# Side-chain swaps in a nanobody against ribosomal protein uL22

The target is large ribosomal subunit protein uL22 from unclassified Caldilineaceae.

Target sequence: MEVTAKMRFTGISARKARLVVNEVRGMHALEAVDMLRHMPQRAAGVLAGTITSALHNASENLGLDQDDMYIKAVYADQAPMRRWRRFAGRGRFKPWRRRSSHITVVLDEVDAADDWLEEGI

Starting nanobody, numbered sequentially: QVQLQESGGGLVQAGGSLRLSCAASGIDRSINNMAWYRQTPGKQRERIAIIYPNGKTFYVDSVKGRFTISRDDAKNTMYLQMNSLIPEDTAVYYCNLMLLLEDKMKSFWGRGTQVTVSS

The predicted pose of the binder on its target:
């Protein structure tokens, strides 16, 4: 079962966000959160929070085991830029364009192998 | 059908080294992550090292700097180089991998190999 969380308008450019996002693709979700919490980049804190939100939803709303969740998909999209508002005619241009991104995380379950269950005794 | 075979376990003196191998057969697609777990009697199986398709690796603190995981995707084989072994490393070591089958990530396990470190 897939669980999705999204953080919109992170205040981080999509390029900067992707450097962090690509580090965790395919990881076990709890391991990824632990790793991200030790990284210095601002995008790492935002991504850790986003994954934690998805993990909480998985456990609280769907009854899933967080230990069985992996990061199936994770990506950053460029958010719409805030354009320079009402720039009127003075001949001065100050490009106030702060790039931002949306971060999306999709978690999914890892199916337990039948052989592992049989070895548990 | 996927099968995993561990090899390279055995008895070794403290301070010694072993290299474990895990050969996967029945693989018809790219392997996602590959990992080593270990288990002592009466305790839960612990993931001690993992390697992802891009080569990124993670280790638990108790083995960092001593153990090195690697993979050879051309041979569908994973390795664990175990150096500076201590008696606390004594356990059954299991190889694990994940494959995406029919849009589900599935985890597969080997039978395990015993590693015993004598003082």
């Amino acid at each position: 079962m897939e669980v999705t969380a999204k953080m919109r308008f992170t205040g981080i450019s999509a390029r900067k966000a992707r450097l962090v996002v690509n580090e965790v693709r395919g990881m076990h979700a709890l391991e990824a959160v632990d790793m991200l919490r030790h990284m210095p980049q601002r995008a790492a804190g935002v991504l850790a929070g986003t994954i934690t939100s998805a993990l909480h939803n998985a456990s609280e709303n769907l009854g899933l085991d967080q230990d069985d969740m992996y990061i199936k998909a994770v990506y950053a999209d460029q958010a719409p830029m805030r354009r320079w508002r009402r720039f009127a005619g003075r001949g001065r241009f100050k490009p106030w364009r702060r790039r931002s991104s949306h971060i999306t995380v999709v978690l999914d379950e890892v199916d337990a192998a039948d052989d592992w269950l049989e070895e548990g005794i | 059908q996927v099968q995993l075979q561990e090899s390279g376990g055995g008895l070794v003196q403290a301070g010694g080294s072993l290299r474990l191998s895990c050969a996967a057969s029945g693989i018809d697609r790219s392997i996602n992550n590959m990992a080593w777990y270990r288990q002592t009697p009466g305790k839960q199986r612990e993931r001690i090292a993992i390697i992802y398709p891009n080569g990124k690796t993670f280790y638990v603190d108790s083995v960092k700097g001593r153990f090195t995981i690697s993979r050879d995707d051309a041979k569908n084989t994973m390795y664990l180089q175990m150096n500076s072994l201590i008696p606390e490393d004594t356990a059954v070591y299991y190889c694990n991998l994940m494959l995406l089958l029919e849009d589900k990530m599935k985890s597969f396990w080997g039978r395990g190999t015993q590693v015993t470190v004598s003082s």

All structures and binding effects described here are computed predictions, not experimental findings.

## Glycine in place of Asn32, arginine in place of Tyr52, aspartate in place of Phe58

In the starting binder, the first lead, Asn32 grazes target Gly26, and Phe58 rests on target Met27, Glu31 and Met35. Tyr52 lies against target Gly26 and Met27 and hydrogen-bonds to Glu31 and the His28 backbone.

Predicted affinity falls sharply following these swaps. No reliable pose emerges, plausibly because both aromatic rings are gone and aspartate would face acidic target Glu31.

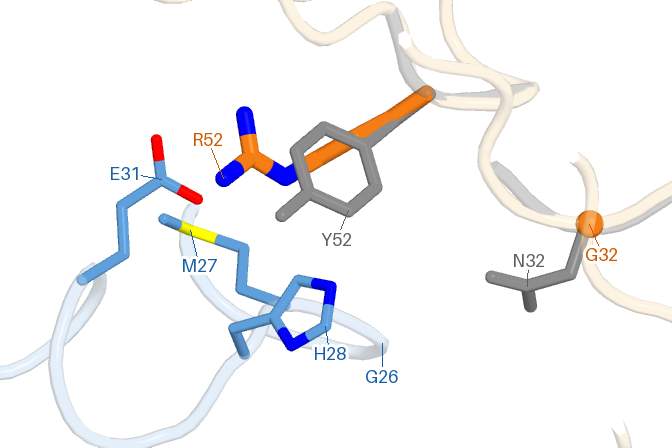
Arg52 and Gly32 overlaid on the earlier pose near target Gly26, Met27, His28 and Glu31, with old side chains gray, new ones orange and target residues blue. Only one of the repeated predictions is pictured each time, with dashes for its possible hydrogen bonds; only those that persist from model to model count as bonds in the text.

## Tyrosine in place of Lys106, alanine in place of Ser107

Lys106 only brushes target Asp111, with which Ser107 shares a backbone hydrogen bond.

The affinity prediction is essentially flat, and the current lead stands. Tyr106 meets target Asp111, Ala113 and Trp116, while Ala107 extends the backbone pairing to Ala113. These added contacts bring no evident benefit.

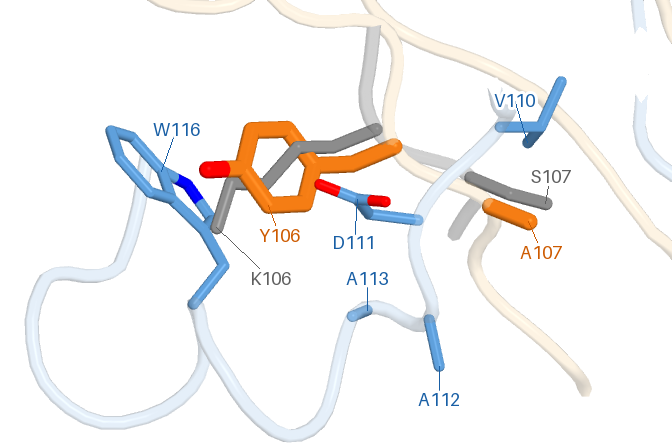
Tyr106 and Ala107 with target Asp111, Ala113 and Trp116.

## Glutamate in place of Met98, tyrosine in place of Lys106, alanine in place of Ser107

The preceding swaps return with one at Met98, a CDR3 residue resting on target His28 and Val110.

The prediction is an improvement, and this mutant becomes the current lead. Glu98 keeps those contacts and hydrogen-bonds to target His28, while Tyr106 now also reaches target Asp115 and Glu119. Only Glu98 distinguishes this mutant from the previous one, suggesting that a carboxylate suits the histidine ring better than methionine does.

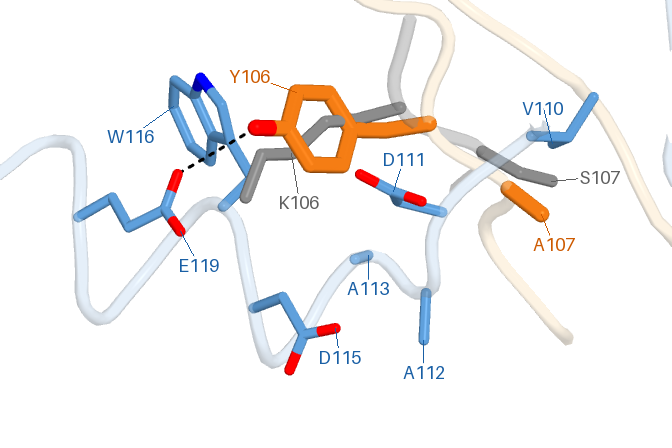
Tyr106 and Ala107 with target Asp111, Ala113, Asp115, Trp116 and Glu119.

## Asparagine in place of Tyr52, glycine in place of Glu98

Tyr52 hydrogen-bonds to target Glu31 and the His28 backbone, and Glu98 to that histidine's side chain.

Of the two designs, the current lead is by far the better predicted binder. The mutant shifts, with Asn52 reaching target Glu23 and Met35, Gly98 lacking a stable partner, and binder Arg47 losing its salt bridge to target Glu31. Losing the hold on the histidine is a likely cause.

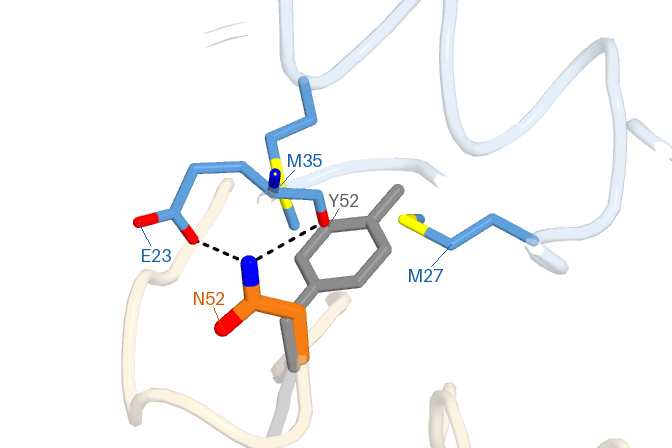
Asn52 near target Glu23, Met27 and Met35, with the old binder overlaid on the new pose.

## Phenylalanine in place of Lys56, valine in place of Ala107

Lys56 lies against target Met35, and Ala107 pairs with the backbone of target Asp111 and Ala113.

Predicted affinity increases, and both swaps enter the current lead. Phe56 keeps the methionine contact, whereas Val107 gives up the pairing and skims target Trp116. In the shifted pose, binder Asn33 replaces Asn32 in bonding to the target Gly26 backbone, Tyr52 settles against target His28, and Asp103 against target Lys72. Either this seating or a nonpolar partner for methionine could explain the gain.

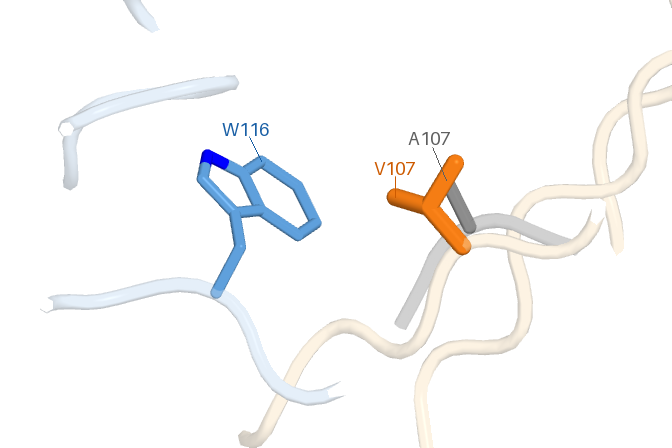
Val107 near target Trp116, with the old binder overlaid on the new pose.

## Valine in place of Leu100, lysine in place of Tyr106

Leu100 lightly touches target Arg25, Gly26 and Tyr70 through Lys72. Tyr106 has no stable partner in the current lead.

This mutant registers a drop in predicted affinity. The pose moves and Lys106 forms a salt bridge with target Asp111, but Val100 falls out of contact. Leucine's longer reach may matter more than the added charge pair.

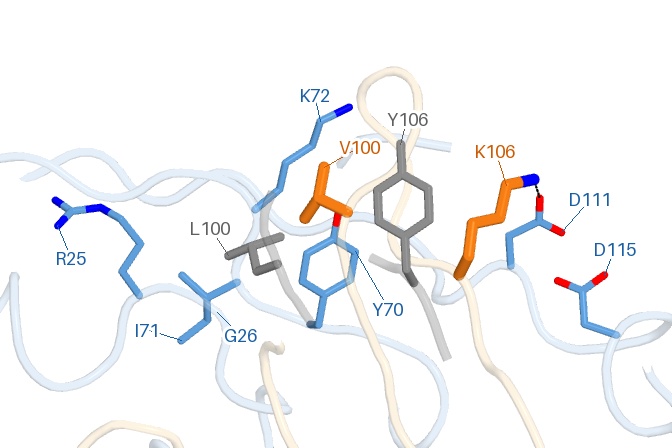
Val100 and Lys106 with target Arg25, Gly26, Tyr70, Lys72 and Asp111.

## Threonine in place of Asp28, aspartate in place of Arg29, alanine in place of Val107

Binder Asp28 and Arg29, in CDR1, make no lasting contact, and Val107 skims target Trp116.

Computed affinity shows a decline from the current lead. The new CDR1 residues stay unengaged, while Ala107 restores backbone pairing with target Asp111 and Ala113. The recently gained contacts of binder Asn33, Tyr52 and Asp103 disappear, suggesting that alanine favors the earlier seating.

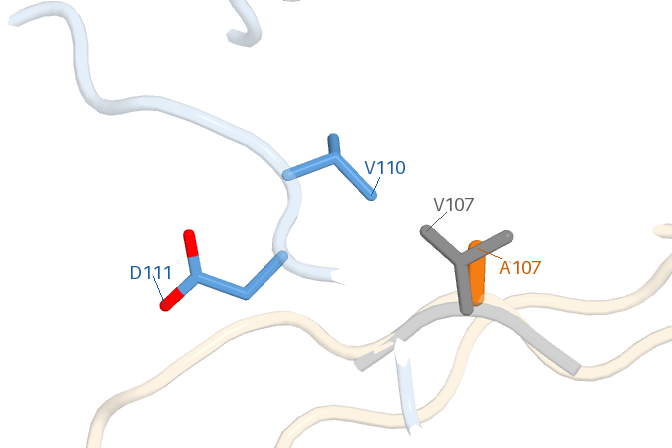
Ala107 near target Val110 and Asp111, with the old binder overlaid on the new pose.

## Isoleucine in place of Tyr52, arginine in place of Asn54, glutamate in place of Asp103

Tyr52 engages target Met27, His28 and Glu31, Asn54 bonds to the target Glu23 backbone, and Asp103 leans on target Lys72.

Between mutant and current lead, predicted binding strongly favors the lead. In an altered pose, Arg54 forms a salt bridge with target Glu23, and Glu103 grazes target Tyr70 and Lys72. Ile52 still packs but lacks tyrosine's hydrogen bonds, a probable cost.

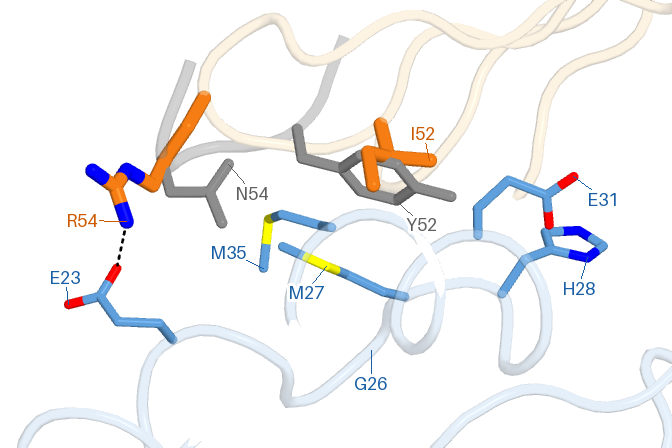
Ile52 and Arg54 with target Glu23, Met27, His28 and Glu31.

## Glutamine in place of Asn54, tyrosine in place of Phe56, leucine in place of Phe58

Within CDR2, Asn54 bonds to the target Glu23 backbone, Phe56 covers target Met35, and Phe58 lies on target Glu31 and Asp34.

Predicted affinity is roughly maintained, and the current lead is kept. Gln54 preserves the bond and joins Tyr56 on target Met35, while Leu58 still meets target Glu31. These conservative swaps appear to retain the chemistry that matters.

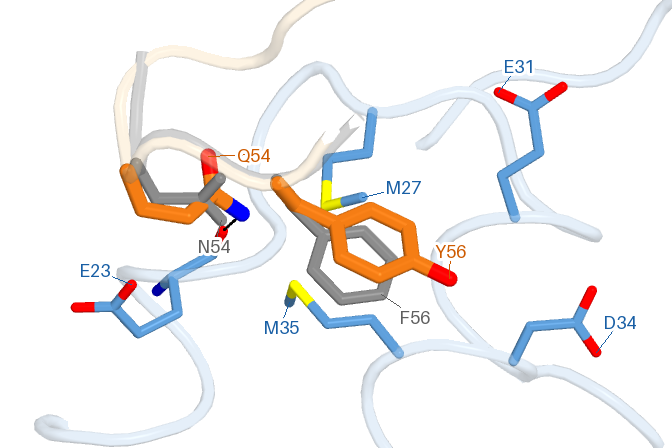
Gln54 and Tyr56 with target Glu23, Met27 and Met35.

## Methionine in place of Ile50, valine in place of Leu100, valine in place of Phe108

Ile50 brushes target His28 and Glu31, Leu100 sits loosely by target Arg25 and Tyr70, and Phe108 rests on target Ile121.

The affinity prediction is sharply down. The binder moves, bringing Met50 against target His28, while Val100 loses contact and Val108 scarcely reaches target Ala113. Shrinking both hydrophobic CDR3 residues may be responsible, as may crowding at the histidine.

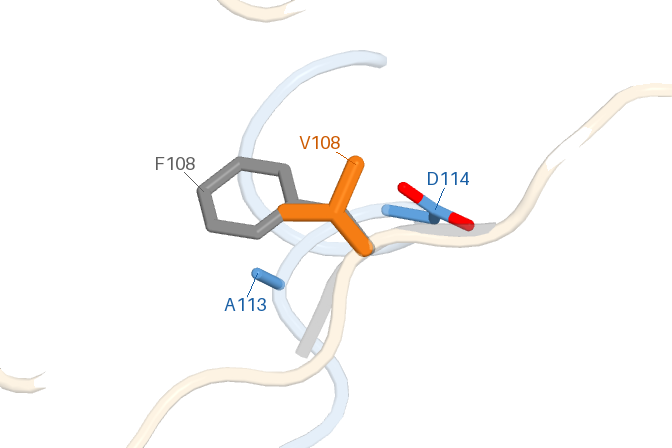
Val108 near target Ala113 and Asp114, with the old binder overlaid on the new pose.

## Arginine in place of Glu102, alanine in place of Val107

Glu102 has no consistent partner, and Val107 lightly touches target Trp116.

Modelled affinity marks a decline from the current lead. Arg102 lies against target Trp116, but Ala107 again pairs with target Asp111 and Ala113. The accompanying return toward the earlier seating probably outweighs the new contact.

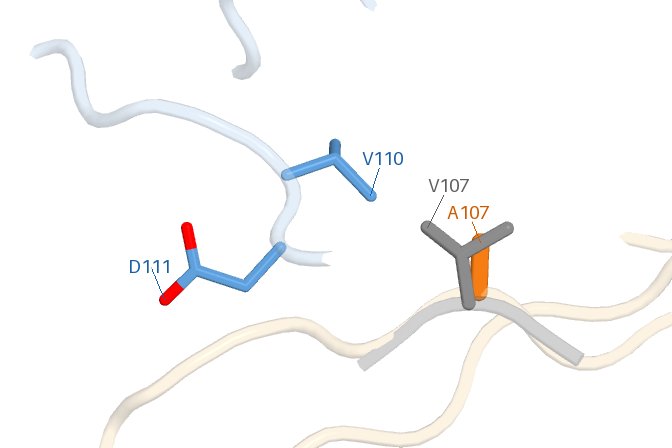
Ala107 beside target Val110 and Asp111, with the old binder placed on the new pose.

## Threonine in place of Asp28, alanine in place of Val107

Binder Asp28 makes no stable contact, while Val107 grazes target Trp116.

Of the two designs, the current lead is expected to bind better. Thr28 remains unengaged, and Ala107 brings back the same backbone pairing and seating. This points to alanine as the liability, although it is not tested alone.

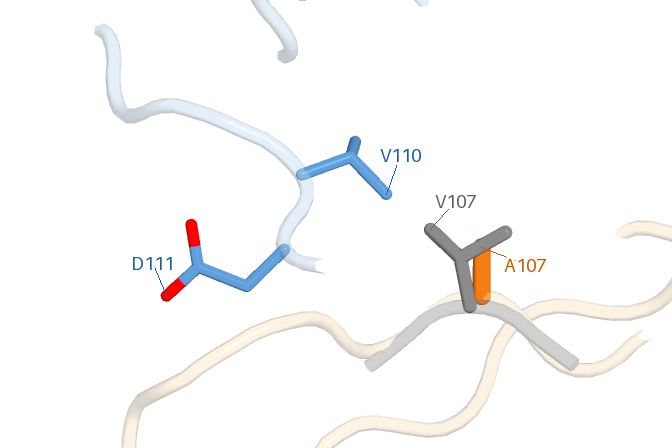
Ala107 with target Val110 and Asp111, the old binder superposed on the new pose.

## Arginine in place of Phe58, isoleucine in place of Leu101

Phe58 lies on target Glu31 and Asp34, and Leu101 on target Ile121.

Predicted affinity decreases relative to the current lead. Arg58 forms a salt bridge with target Asp34, Ile101 loses contact, and the binder slips toward its earlier seating despite retaining Val107. Charge pairing apparently fails to replace the lost packing.

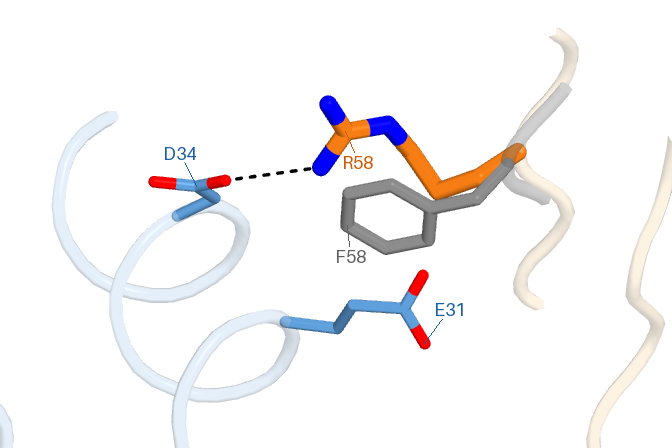
Arg58 with target Glu31 and Asp34.

## Tyrosine in place of Ile50, isoleucine in place of Phe56, glutamate in place of Asp103

Ile50 skims target His28 and Glu31, Phe56 covers target Met35, and Asp103 meets target Lys72.

This mutant registers a large drop in predicted affinity. Tyr50 presses on target Glu31, which binder Phe58 releases as the pose changes. Ile56 contacts target Met27 and Met35, and Glu103 only brushes target Lys72 and Asp108. As with methionine, extra bulk at binder position 50 may disturb its neighbors.

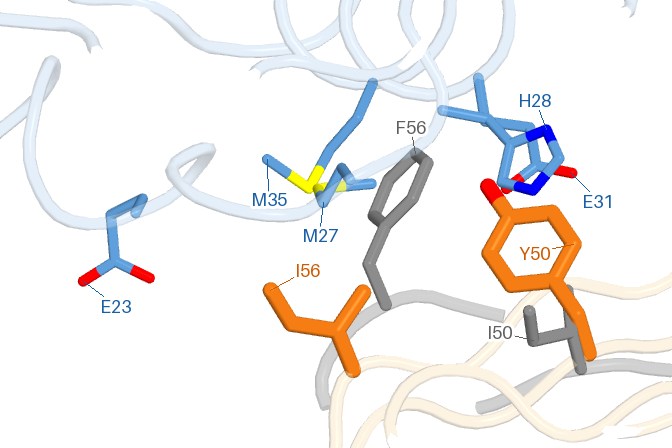
Tyr50 and Ile56 with target Met27, His28, Glu31 and Met35.

## Glutamate in place of Asn33, tryptophan in place of Tyr52, isoleucine in place of Met105

Asn33 bonds to the target Gly26 backbone, Tyr52 engages target Met27, His28 and Glu31, and Met105 rests on target Tyr70.

The prediction is a steep decline from the current lead. With no dependable pose, any reason is tentative: tryptophan may not fit the tyrosine site, and glutamate's side chain cannot donate a hydrogen bond as asparagine's can.

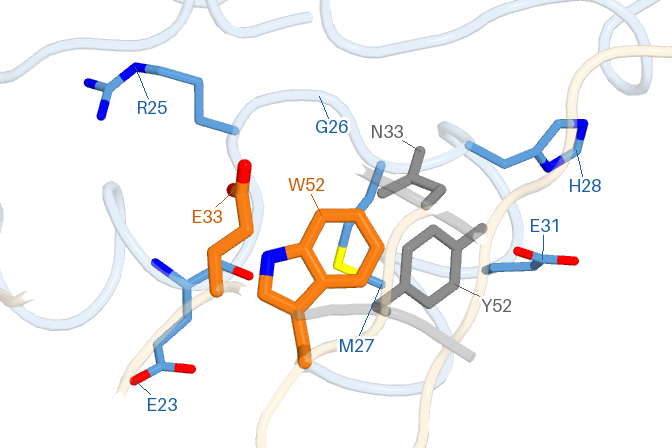
Glu33 and Trp52 with target Gly26, Met27, His28 and Glu31.

## Asparagine in place of Tyr52, leucine in place of Met105

Tyr52 both packs and hydrogen-bonds at target His28 and Glu31, while Met105 contacts target Tyr70.

The current lead is much the better predicted binder of the pair. The mutant cannot be placed reliably. Leucine is a conservative swap, so suspicion falls on asparagine, which is probably too short to stand in for tyrosine.

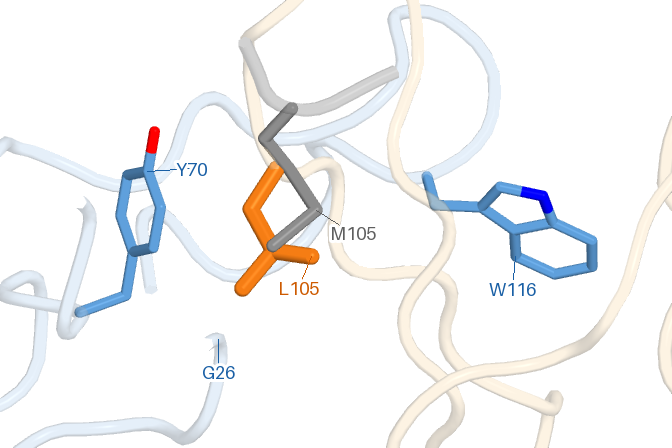
Leu105 with target Gly26, Tyr70 and Trp116.

## Phenylalanine in place of Tyr52, tyrosine in place of Glu98, tyrosine in place of Phe108

Tyr52 and Glu98 both hydrogen-bond to target His28, at its backbone and side chain respectively, and Phe108 touches target Ile121.

Predicted affinity decreases greatly, and the pose is uncertain. Phenylalanine keeps the ring but lacks the hydroxyl, which suggests that packing alone is insufficient at position 52. Loss of the Glu98 carboxylate could equally contribute.

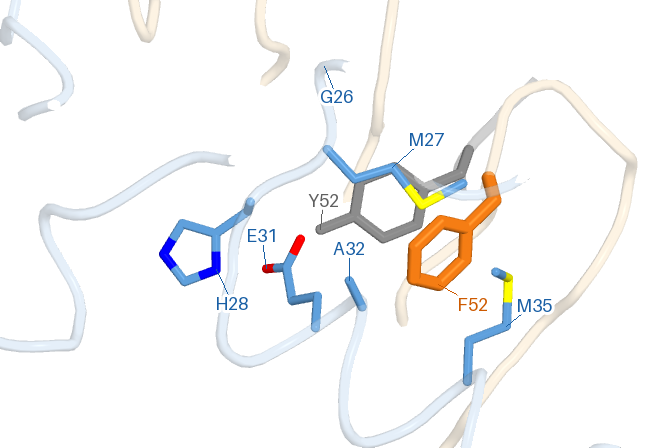
Phe52 with target Met27, His28 and Glu31.

## Valine in place of Leu100, lysine in place of Tyr106, alanine in place of Val107

Leu100 sits loosely by target Arg25 and Tyr70, Tyr106 lacks a steady partner, and Val107 skims target Trp116.

The affinity prediction is down. Val100 loses contact, Lys106 grazes target Asp111, and Ala107 pairs with target Asp111 and Ala113. The earlier seating returns and again seems less favorable despite its backbone bonds.

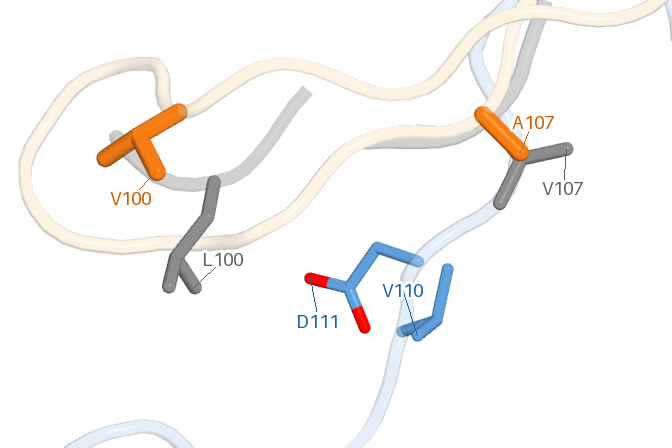
Val100 and Ala107 with target Val110 and Asp111, the old binder overlaid on the new pose.

## Aspartate in place of Ile31, leucine in place of Phe56, arginine in place of Glu102

Binder Ile31 lies against target Arg25, Phe56 covers target Met35, and Glu102 is unengaged.

Computed affinity improves on the current lead, and all three swaps are kept. Leu56 stays on target Met35, while Asp31 and Arg102 have no stable partners, so the swapped residues' own contacts do not explain the gain. A shift in pose may: binder Tyr106 meets target Asp115, Phe108 meets target Leu117, and Trp109 bonds to the target Ala112 backbone.

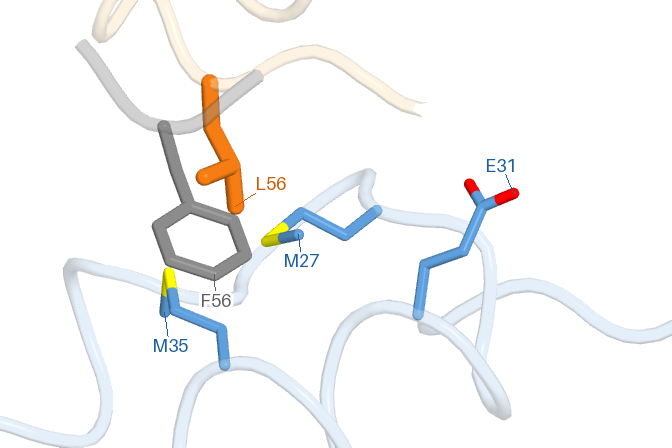
Leu56 with target Met27, Glu31 and Met35.

## The resulting design and the target's preferences

This last mutant is the best overall, with a confidently modelled interface and far better predicted binding than the start. It carries Asp31, Leu56, Glu98, Arg102, Tyr106 and Val107.

Final sequence: QVQLQESGGGLVQAGGSLRLSCAASGIDRSDNNMAWYRQTPGKQRERIAIIYPNGLTFYVDSVKGRFTISRDDAKNTMYLQMNSLIPEDTAVYYCNLELLLRDKMYVFWGRGTQVTVSS

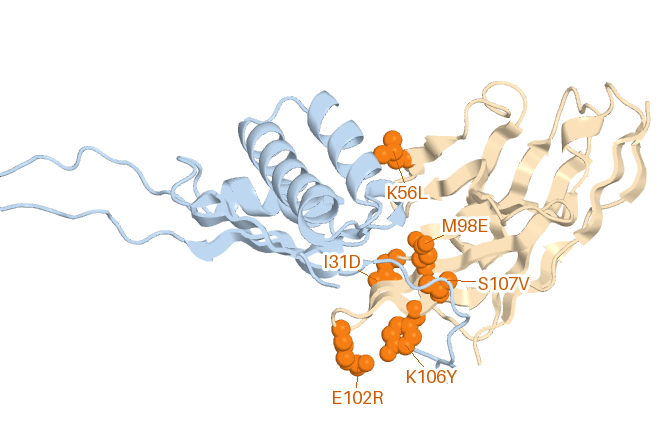
The final complex, with the target pale blue, the binder pale orange and side chains that differ from the start as orange spheres.

The predictions favor a binder anchored around target Met27, His28 and Glu31. Binder Tyr52 supplies a ring and a hydroxyl, Glu98 a hydrogen-bond partner for the histidine, and Arg47 a salt bridge to the glutamate. Target Met35 suits a leucine or aromatic residue at binder position 56, with phenylalanine, or perhaps leucine, at 58.

In CDR3, the models favor long hydrophobic side chains, with Leu100 on target Arg25 and Met105 on target Tyr70, alongside Asp103 on target Lys72. Binder Tyr106 through Trp109 follow the target loop from Ala112 to Leu117, where Val107 now pairs with the backbone of target Asp115.

The predictions chiefly disfavor replacing Tyr52, since every mutant lacking it fares far worse. They also argue against enlarging Ile50, shortening Leu100, lengthening Asp103 and returning Val107 to alanine, although none of these swaps is tested alone. An added salt bridge or backbone bond does not ensure better predicted binding when the rest of the interface shifts.